The target is a bacterial MoaD/ThiS family protein.

Target sequence: MQVCIPPPLRSYTGGRARVEVVGSTLGAVLDALDARYPGLRFRIVDEQDRIRPHIRFIVREEFAPTLAYPLETGDEVQIICALSGGSSDLNFNHQGTKTPRRQGRFVPWASP

Starting minibinder: DELEEDLEEILRQLELLVKIIFKKLRKNADPDDPEARRIFRILFKAKRRINSMKRIFRELRRNGAPKEVFERLFKIAEEVRGILFEIIDIIMR

In silico complex, binder last:
């Protein structure tokens, strides 16, 4: 099955965006990925085998919430990685949510 | 260019995430639940924002733009992704 590697993890796969591995569950696929690319599994799950909060798996247009999630022949596994601090990065102070000014604002999602 | 490729990828991810979240909510949510209605409003706004960002991205690529403009757009897309991840945490609990 194909595993789509998100950009932040491609340093582990030599820049490959897609990797072919075998496994009957999501956990088995991660084990196969780590055997080929040492260290990759730890970026995805912690020491307690919990999927890290900034990682989501999509299989068959559904979220795969656990490592026990079953995989079928021909499945594609998409790994989506959100930067844990991407939106918490300092933004330009003027364009942040500092003041409830409406005109001239381009902020994407300001709650009033 | 790598930044433009990253932009195309994140916008595709945002569309996919919104699609999956809507599907789960329509299937499982009580339409009279105020929290569900609030989440639907947020998702509807996100969908409009994503469509707007896609239009803007296409125009910037076609007409040319400074790198800083693509970087700004990418940061906005990352913020939307963070909001969608928070919604996923709520609906998947």
């Amino acid at each position: 099955m194909q595993v789509c590697i998100p950009p932040p993890l491609r340093s582990y796969t030599g820049g490959r965006a897609r990797v072919e591995v075998v496994g009957s569950t999501l956990g088995a696929v991660l084990d196969a990925l780590d055997a080929r690319y040492p260290g990759l599994r730890f970026r995805i799950v912690d020491e307690q085998d919990r999927i890290r909060p900034h990682i989501r798996f999509i299989v068959r247009e559904e979220f795969a919430p656990t490592l026990a999630y079953p995989l079928e022949t021909g499945d594609e596994v998409q790994i989506i990685c959100a930067l844990s601090g991407g939106s918490s990065d300092l933004n330009f102070n003027h364009q942040g949510t500092k003041t409830p000014r409406r005109q001239g604002r381009f902020v994407p999602w300001a709650s009033p | 260019d790598e930044l433009e490729e990253d932009l195309e990828e994140i916008l595709r991810q945002l569309e996919l995430l919104v699609k999956i979240i809507f599907k789960k909510l329509r299937k499982n949510a009580d339409p009279d639940d105020p929290e569900a209605r609030r989440i639907f409003r947020i998702l509807f706004k996100a969908k409009r924002r994503i469509n707007s960002m896609k239009r803007i991205f296409r125009e910037l690529r076609r007409n040319g733009a400074p790198k800083e403009v693509f970087e700004r757009l990418f940061k906005i897309a990352e913020e939307v992704r963070g909001i969608l991840f928070e919604i996923i945490d709520i609906i998947m609990r």

All structures here are computed, so every effect on binding is a prediction, not a measurement.

## Trial 1: L17M

Problem: In the binder's first helix, L17 rests against target F63 and I80. Does L17M leave predicted affinity intact?

Solution: Predicted affinity actually increases, making this the running best. M17 keeps both contacts, and binder F85 gains target I55. Flexible methionine may let the helices settle better.

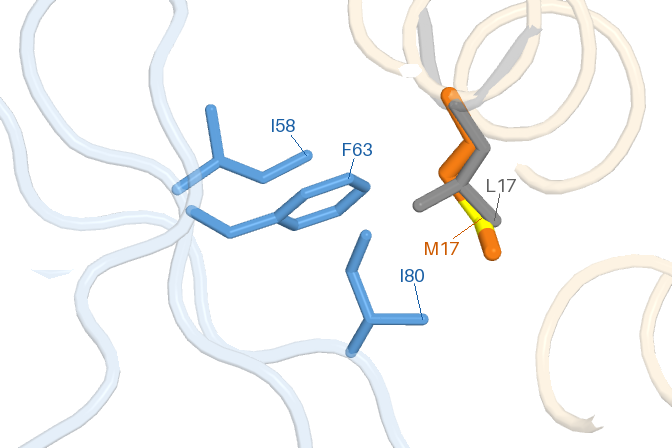
L17M near target I58, F63 and I80, with the old side chain gray, the new one orange and target residues blue. In every panel, a dashed line is a polar contact in that particular model; the text follows the consensus of the predictions, so the two can differ.

## Trial 2: A46L

Problem: Binder A46, in helix 2, has no stable target contact. True or false: the A46L variant and the running best bind about equally?

Solution: True, as modelled. Leucine finds no lasting partner either, and the swap is dropped.

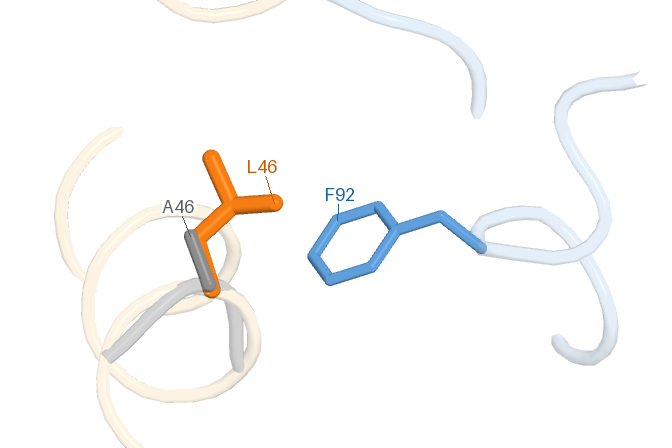
A46L, with target F92.

## Trial 3: E9N

Problem: Binder E9, in helix 1, forms a salt bridge with target R10. After E9N, how well does this binder bind?

Solution: Less well, the prediction says, so E9 stays. Neutral asparagine only grazes R10, and contacts elsewhere with target F63 and I55 loosen. Losing the charge pair probably contributes.

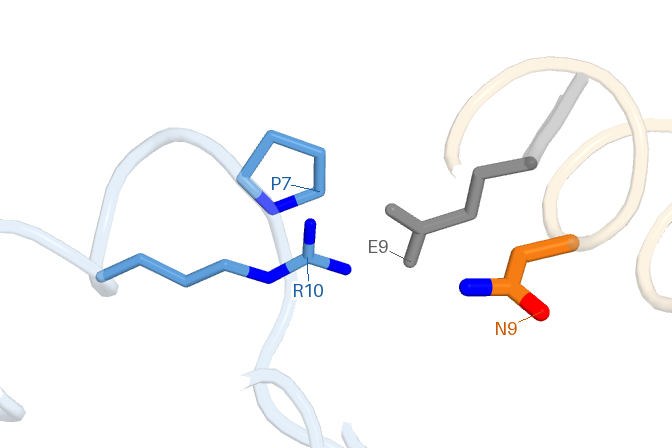
E9N beside target P7 and R10.

## Trial 4: E35M, I83A, E86R

Problem: Binder E35 (helix 2) touches target W109; in helix 3, I83 skims target F106 and E86 leans on it. Should E35M, I83A and E86R together keep, gain or lose binding?

Solution: They are expected to keep it, and are not adopted. M35 brushes target W109, A83 has no stable partner, and R86 grazes target S88 and F92. These contacts seem to matter little.

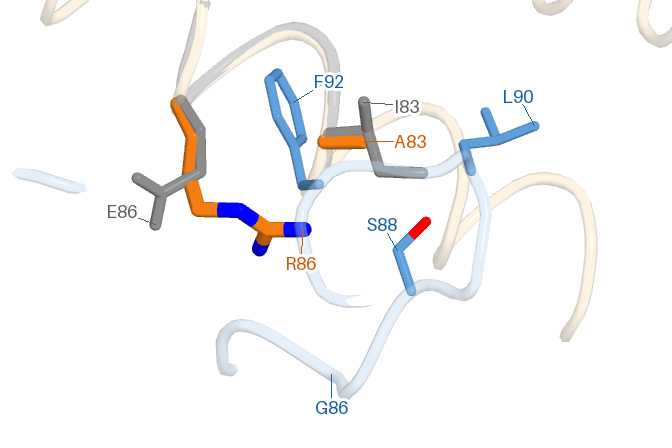
E86R and I83A, with target G86, S88, L90 and F92.

## Trial 5: R49I, I90R

Problem: Binder R49 (helix 2) sits near the target's like-charged R102, while I90 (helix 3) contacts target F106 and W109. How would R49I with I90R change engagement?

Solution: Modelled engagement weakens, and both are dropped. Neither new residue holds a target contact, and binder I20 loses target E62. Lost aromatic packing may outweigh any relief from repulsion.

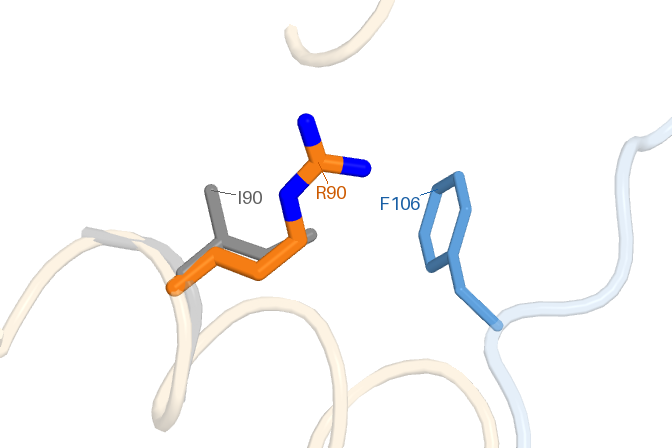
I90R, with target F106.

## Trial 6: D6N, F57H

Problem: Binder D6 (helix 1) touches target P7; F57 (helix 2) has no stable target partner. Is binding enhanced by D6N with F57H?

Solution: No, predicted binding is essentially unaltered, although N6 hydrogen-bonds to target R10. The running best stands.

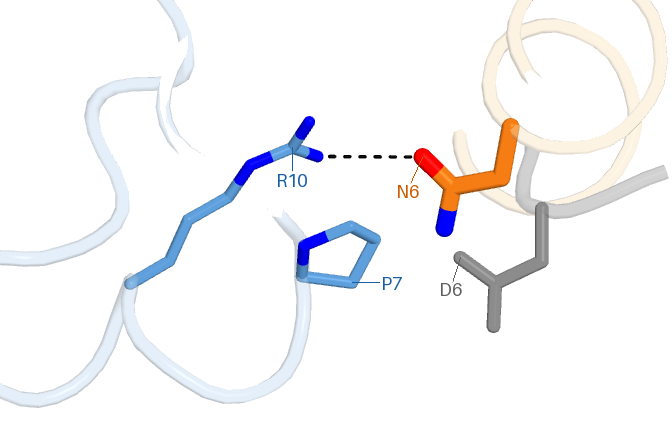
D6N beside target P7 and R10.

## Trial 7: I20G

Problem: Binder I20, in helix 1, nestles against target I58, E61, E62 and F63. Does I20G leave affinity intact?

Solution: No, computed affinity drops, so I20 stays. Glycine hardly reaches target E61 and F63, and binder E9 loses its salt bridge. Removing the side chain probably leaves a gap and loosens the helix.

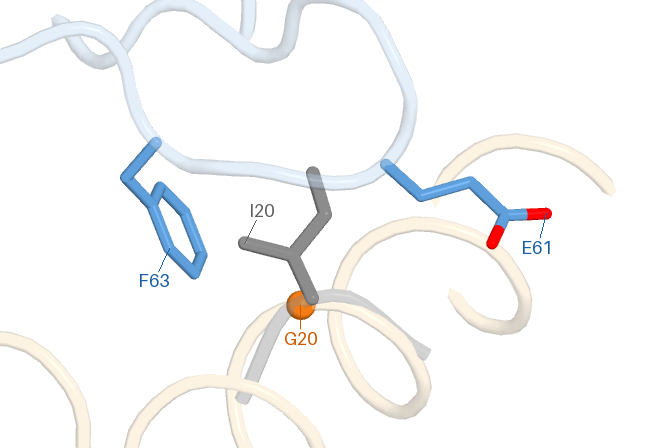
I20G near target E61 and F63.

## Trial 8: I21L, D30A

Problem: Binder I21 (helix 1) meets target F63, while loop residue D30 lacks a lasting contact. True or false: with I21L and D30A, binding stays about equal?

Solution: False; the variant is predicted to bind better and becomes the running best. L21 keeps F63, A30 stays unengaged, and binder K24 gains a salt bridge to target E62. Leucine may suit the helix better, but neither swap is tested alone.

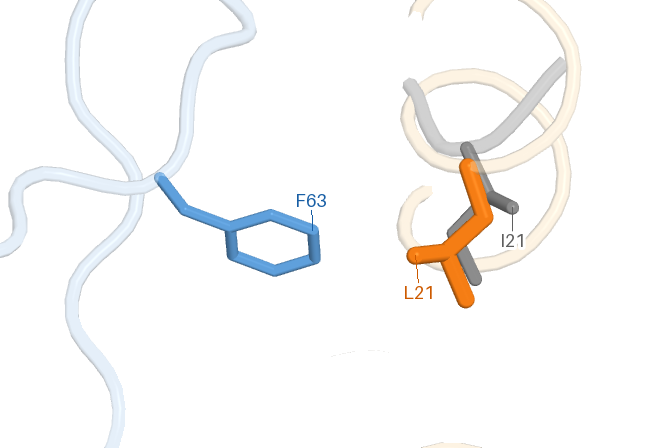
I21L beside target F63.

## Trial 9: D6N, I20T, R81T

Problem: Binder D6 touches target P7, and I20 touches target I58, E61, E62 and F63. In helix 3, R81 hydrogen-bonds to the target backbone at C81 and A82. After D6N, I20T and R81T, how well does this binder bind?

Solution: Better, by prediction, and all three carry forward. N6 keeps target P7, T20 keeps E62 and F63, and T81 touches A82 without those hydrogen bonds. The shifted pose brings binder L16, E78 and M92 onto target Q78, L83 and F63, respectively, perhaps outweighing the lost contacts.

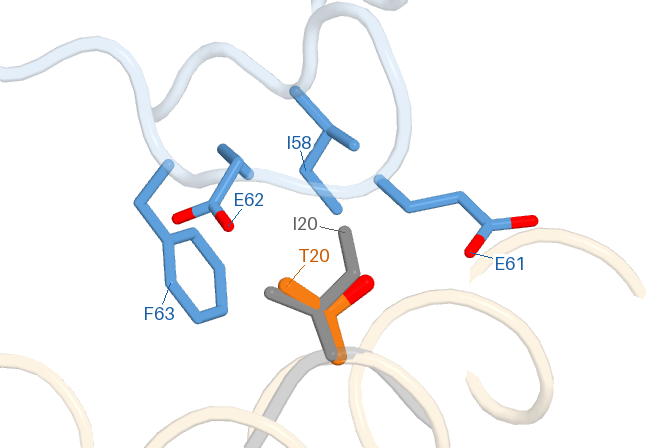
I20T among target I58, E61, E62 and F63.

## Trial 10: L16R, R72E, E86R

Problem: Binder L16 (helix 1) lies against target I58 and Q78. In helix 3, R72 is unengaged and E86 skims target L90. Should L16R, R72E and E86R keep, gain or lose binding?

Solution: A large loss is expected, and all are discarded. R16 hydrogen-bonds to Q78 but leaves I58, while binder R12 loses its own Q78 bond. R86 bonds to the backbone of target S88. Putting charge beside hydrophobic I58 is a plausible cause, though not isolated.

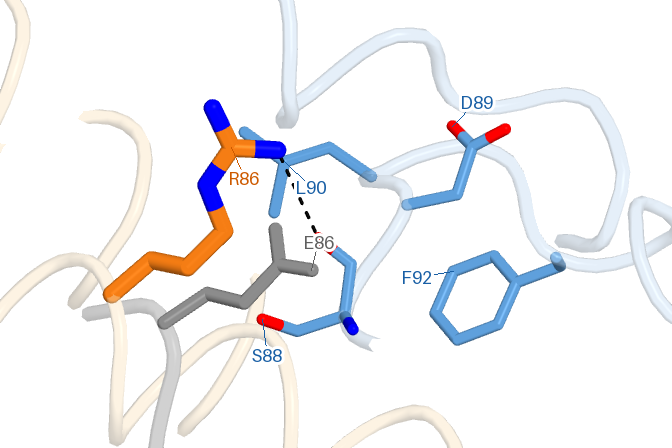
E86R, with target S88, D89, L90 and F92.

## Trial 11: I42L, I88V

Problem: Binder I42 (helix 2) touches target F92, and I88 (helix 3) touches target R56 and F63. How would I42L with I88V change engagement?

Solution: Predicted engagement weakens, so neither stays. L42 loses F92, and the shorter V88 retains only F63. Either loss of packing could be responsible.

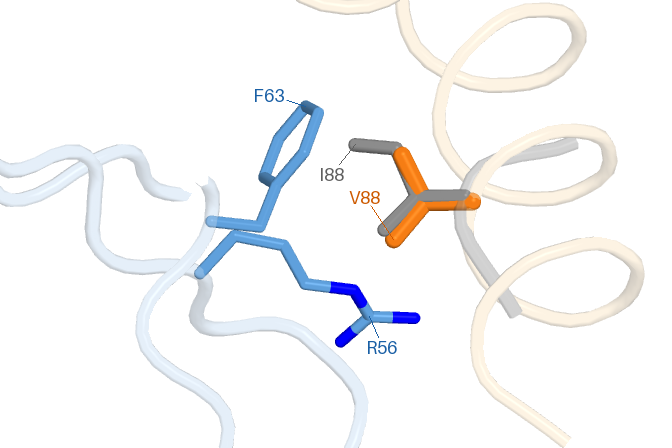
I88V near target R56 and F63.

## Trial 12: E9T, E79R, F85Y

Problem: Binder E9 now only brushes target P7 and R10. In helix 3, E79 is unengaged, while F85 sits among target H54, I55, R56, I80 and A82. Is binding enhanced by E9T, E79R and F85Y?

Solution: No, modelled binding is diminished, and the running best stands. T9 meets target P7, and R79 grazes target A110. Y85 loses I55 but hydrogen-bonds to the target backbone at H54, I80 and A82. Those bonds may not repay stripping water from the hydroxyl, though the other swaps could also matter.

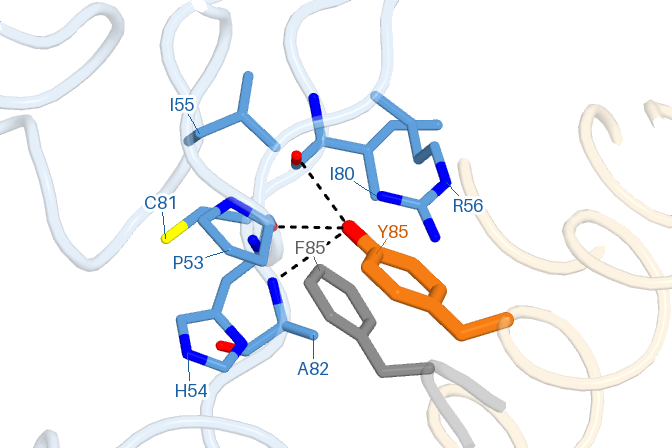
F85Y among target P53, H54, I55, R56, I80, C81 and A82.

## Trial 13: T81N

Problem: Binder T81 rests on target A82. Does T81N leave affinity intact?

Solution: Computed affinity actually rises, giving a new running best. N81 touches target A82 and L83 and hydrogen-bonds to the backbone of C81 and L83. Its amide probably reaches backbone groups that threonine cannot.

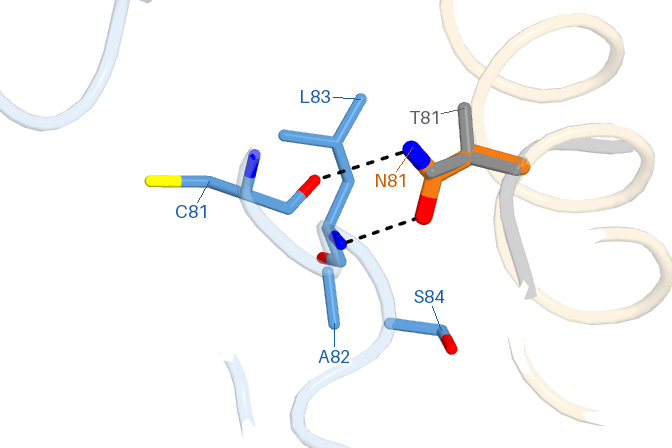
T81N beside target C81, A82, L83 and S84.

## Trial 14: K27R, E68S, N81T

Problem: Binder K27 (helix 1) and E68 (helix 3) lack stable target partners, while N81 bonds to the target backbone. True or false: K27R, E68S and N81T leave binding about equal?

Solution: False; predicted binding is worse, and the swaps are dropped. R27 forms a salt bridge with target E62 and S68 stays unengaged. T81 gives up the backbone bonds, the likely cause given the previous trial.

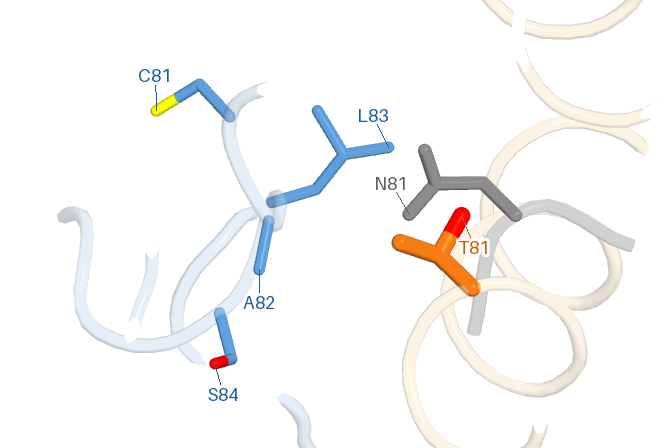
N81T beside target C81, A82, L83 and S84.

## Trial 15: I42V

Problem: Binder I42 now has no lasting target contact. After I42V, how well does this binder bind?

Solution: About as well as before, by prediction. V42 reaches target W109, apparently to little effect, and is not kept.

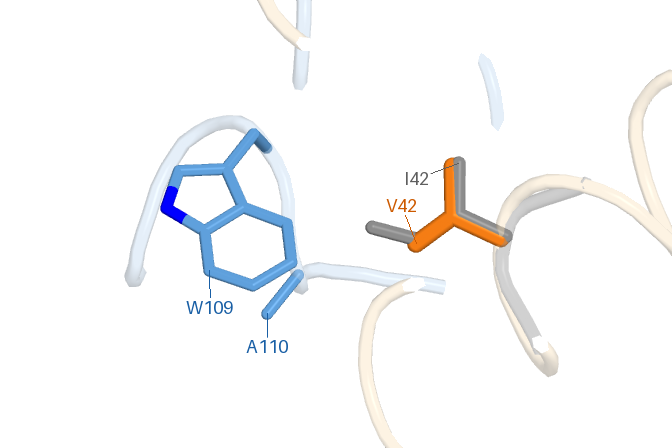
I42V, with target W109 and A110.

## Trial 16: E2Q, K27R, N28D

Problem: Binder E2, K27 and N28, in helix 1, hold no stable target contacts. Should E2Q, K27R and N28D keep, gain or lose binding?

Solution: They are expected to keep it, so the running best stands. Of the three, only R27 engages, pairing with target E62. Water may compete with that salt bridge.

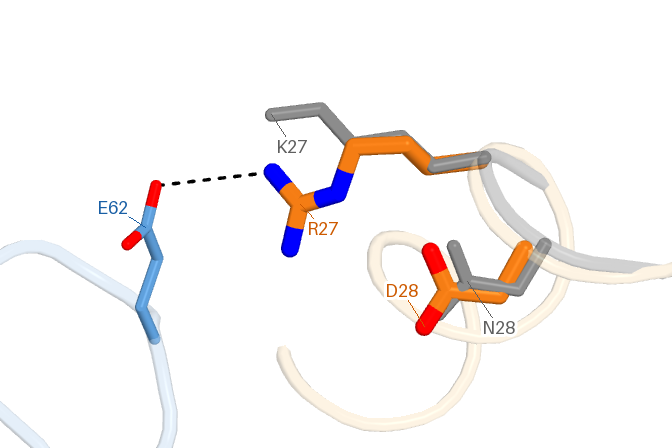
K27R and N28D, with target E62.

## Trial 17: I10M, M17V, I83W

Problem: In binder helix 1, I10 touches target P7 and L83, and M17 touches target I80. Binder I83 is unengaged. How would I10M, M17V and I83W change engagement?

Solution: Computed engagement weakens, and none is kept. M10 loses P7, V17 adds target I58, and W83 finds no partner. Binder N6 also leaves P7 and R12 loses its bond to target Q78, suggesting that helix 1 sits less well.

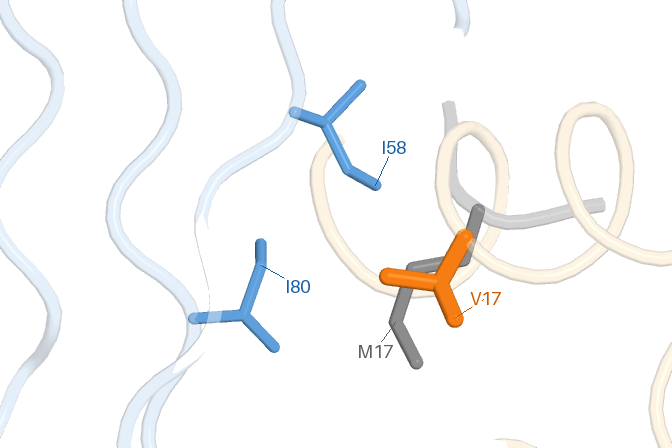
M17V near target I58 and I80.

## What this target wants

The overall best comes from trial 13. It carries D6N, L17M, I20T, I21L, D30A and R81N, and is predicted to bind far better than the start, with a confidently modelled interface.

Final sequence: DELEENLEEILRQLELMVKTLFKKLRKNAAPDDPEARRIFRILFKAKRRINSMKRIFRELRRNGAPKEVFERLFKIAEEVNGILFEIIDIIMR

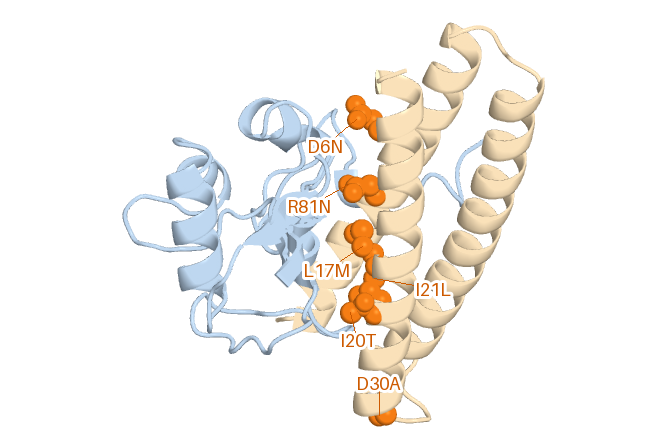
The final complex, with the target pale blue, the binder pale orange and changed side chains as orange spheres.

The predictions favor hydrophobic packing from binder helices 1 and 3. L16, M17 and L21 cover target I58, I80 and F63, respectively, while I10 meets target P7 and L83. Binder F85 lies against target H54, R56 and I80 through A82, and I88 and M92 add to the packing on target F63. Position 20 accepts isoleucine or threonine.

Around this core, they favor asparagine at binder position 81 for backbone hydrogen bonds, and glutamate at 9 near target R10 and R18. Binder R12 bonds to target Q78, and D89 pairs with target R56, though neither was swapped.

The predictions argue against glycine at 20 and asparagine at 9. Less certainly, since they came with other swaps, they disfavor arginine at 16 or 90, tyrosine at 85 and valine at 17 or 88. An extra hydrogen bond or salt bridge is no guarantee of better predicted binding, especially when it comes with lost packing.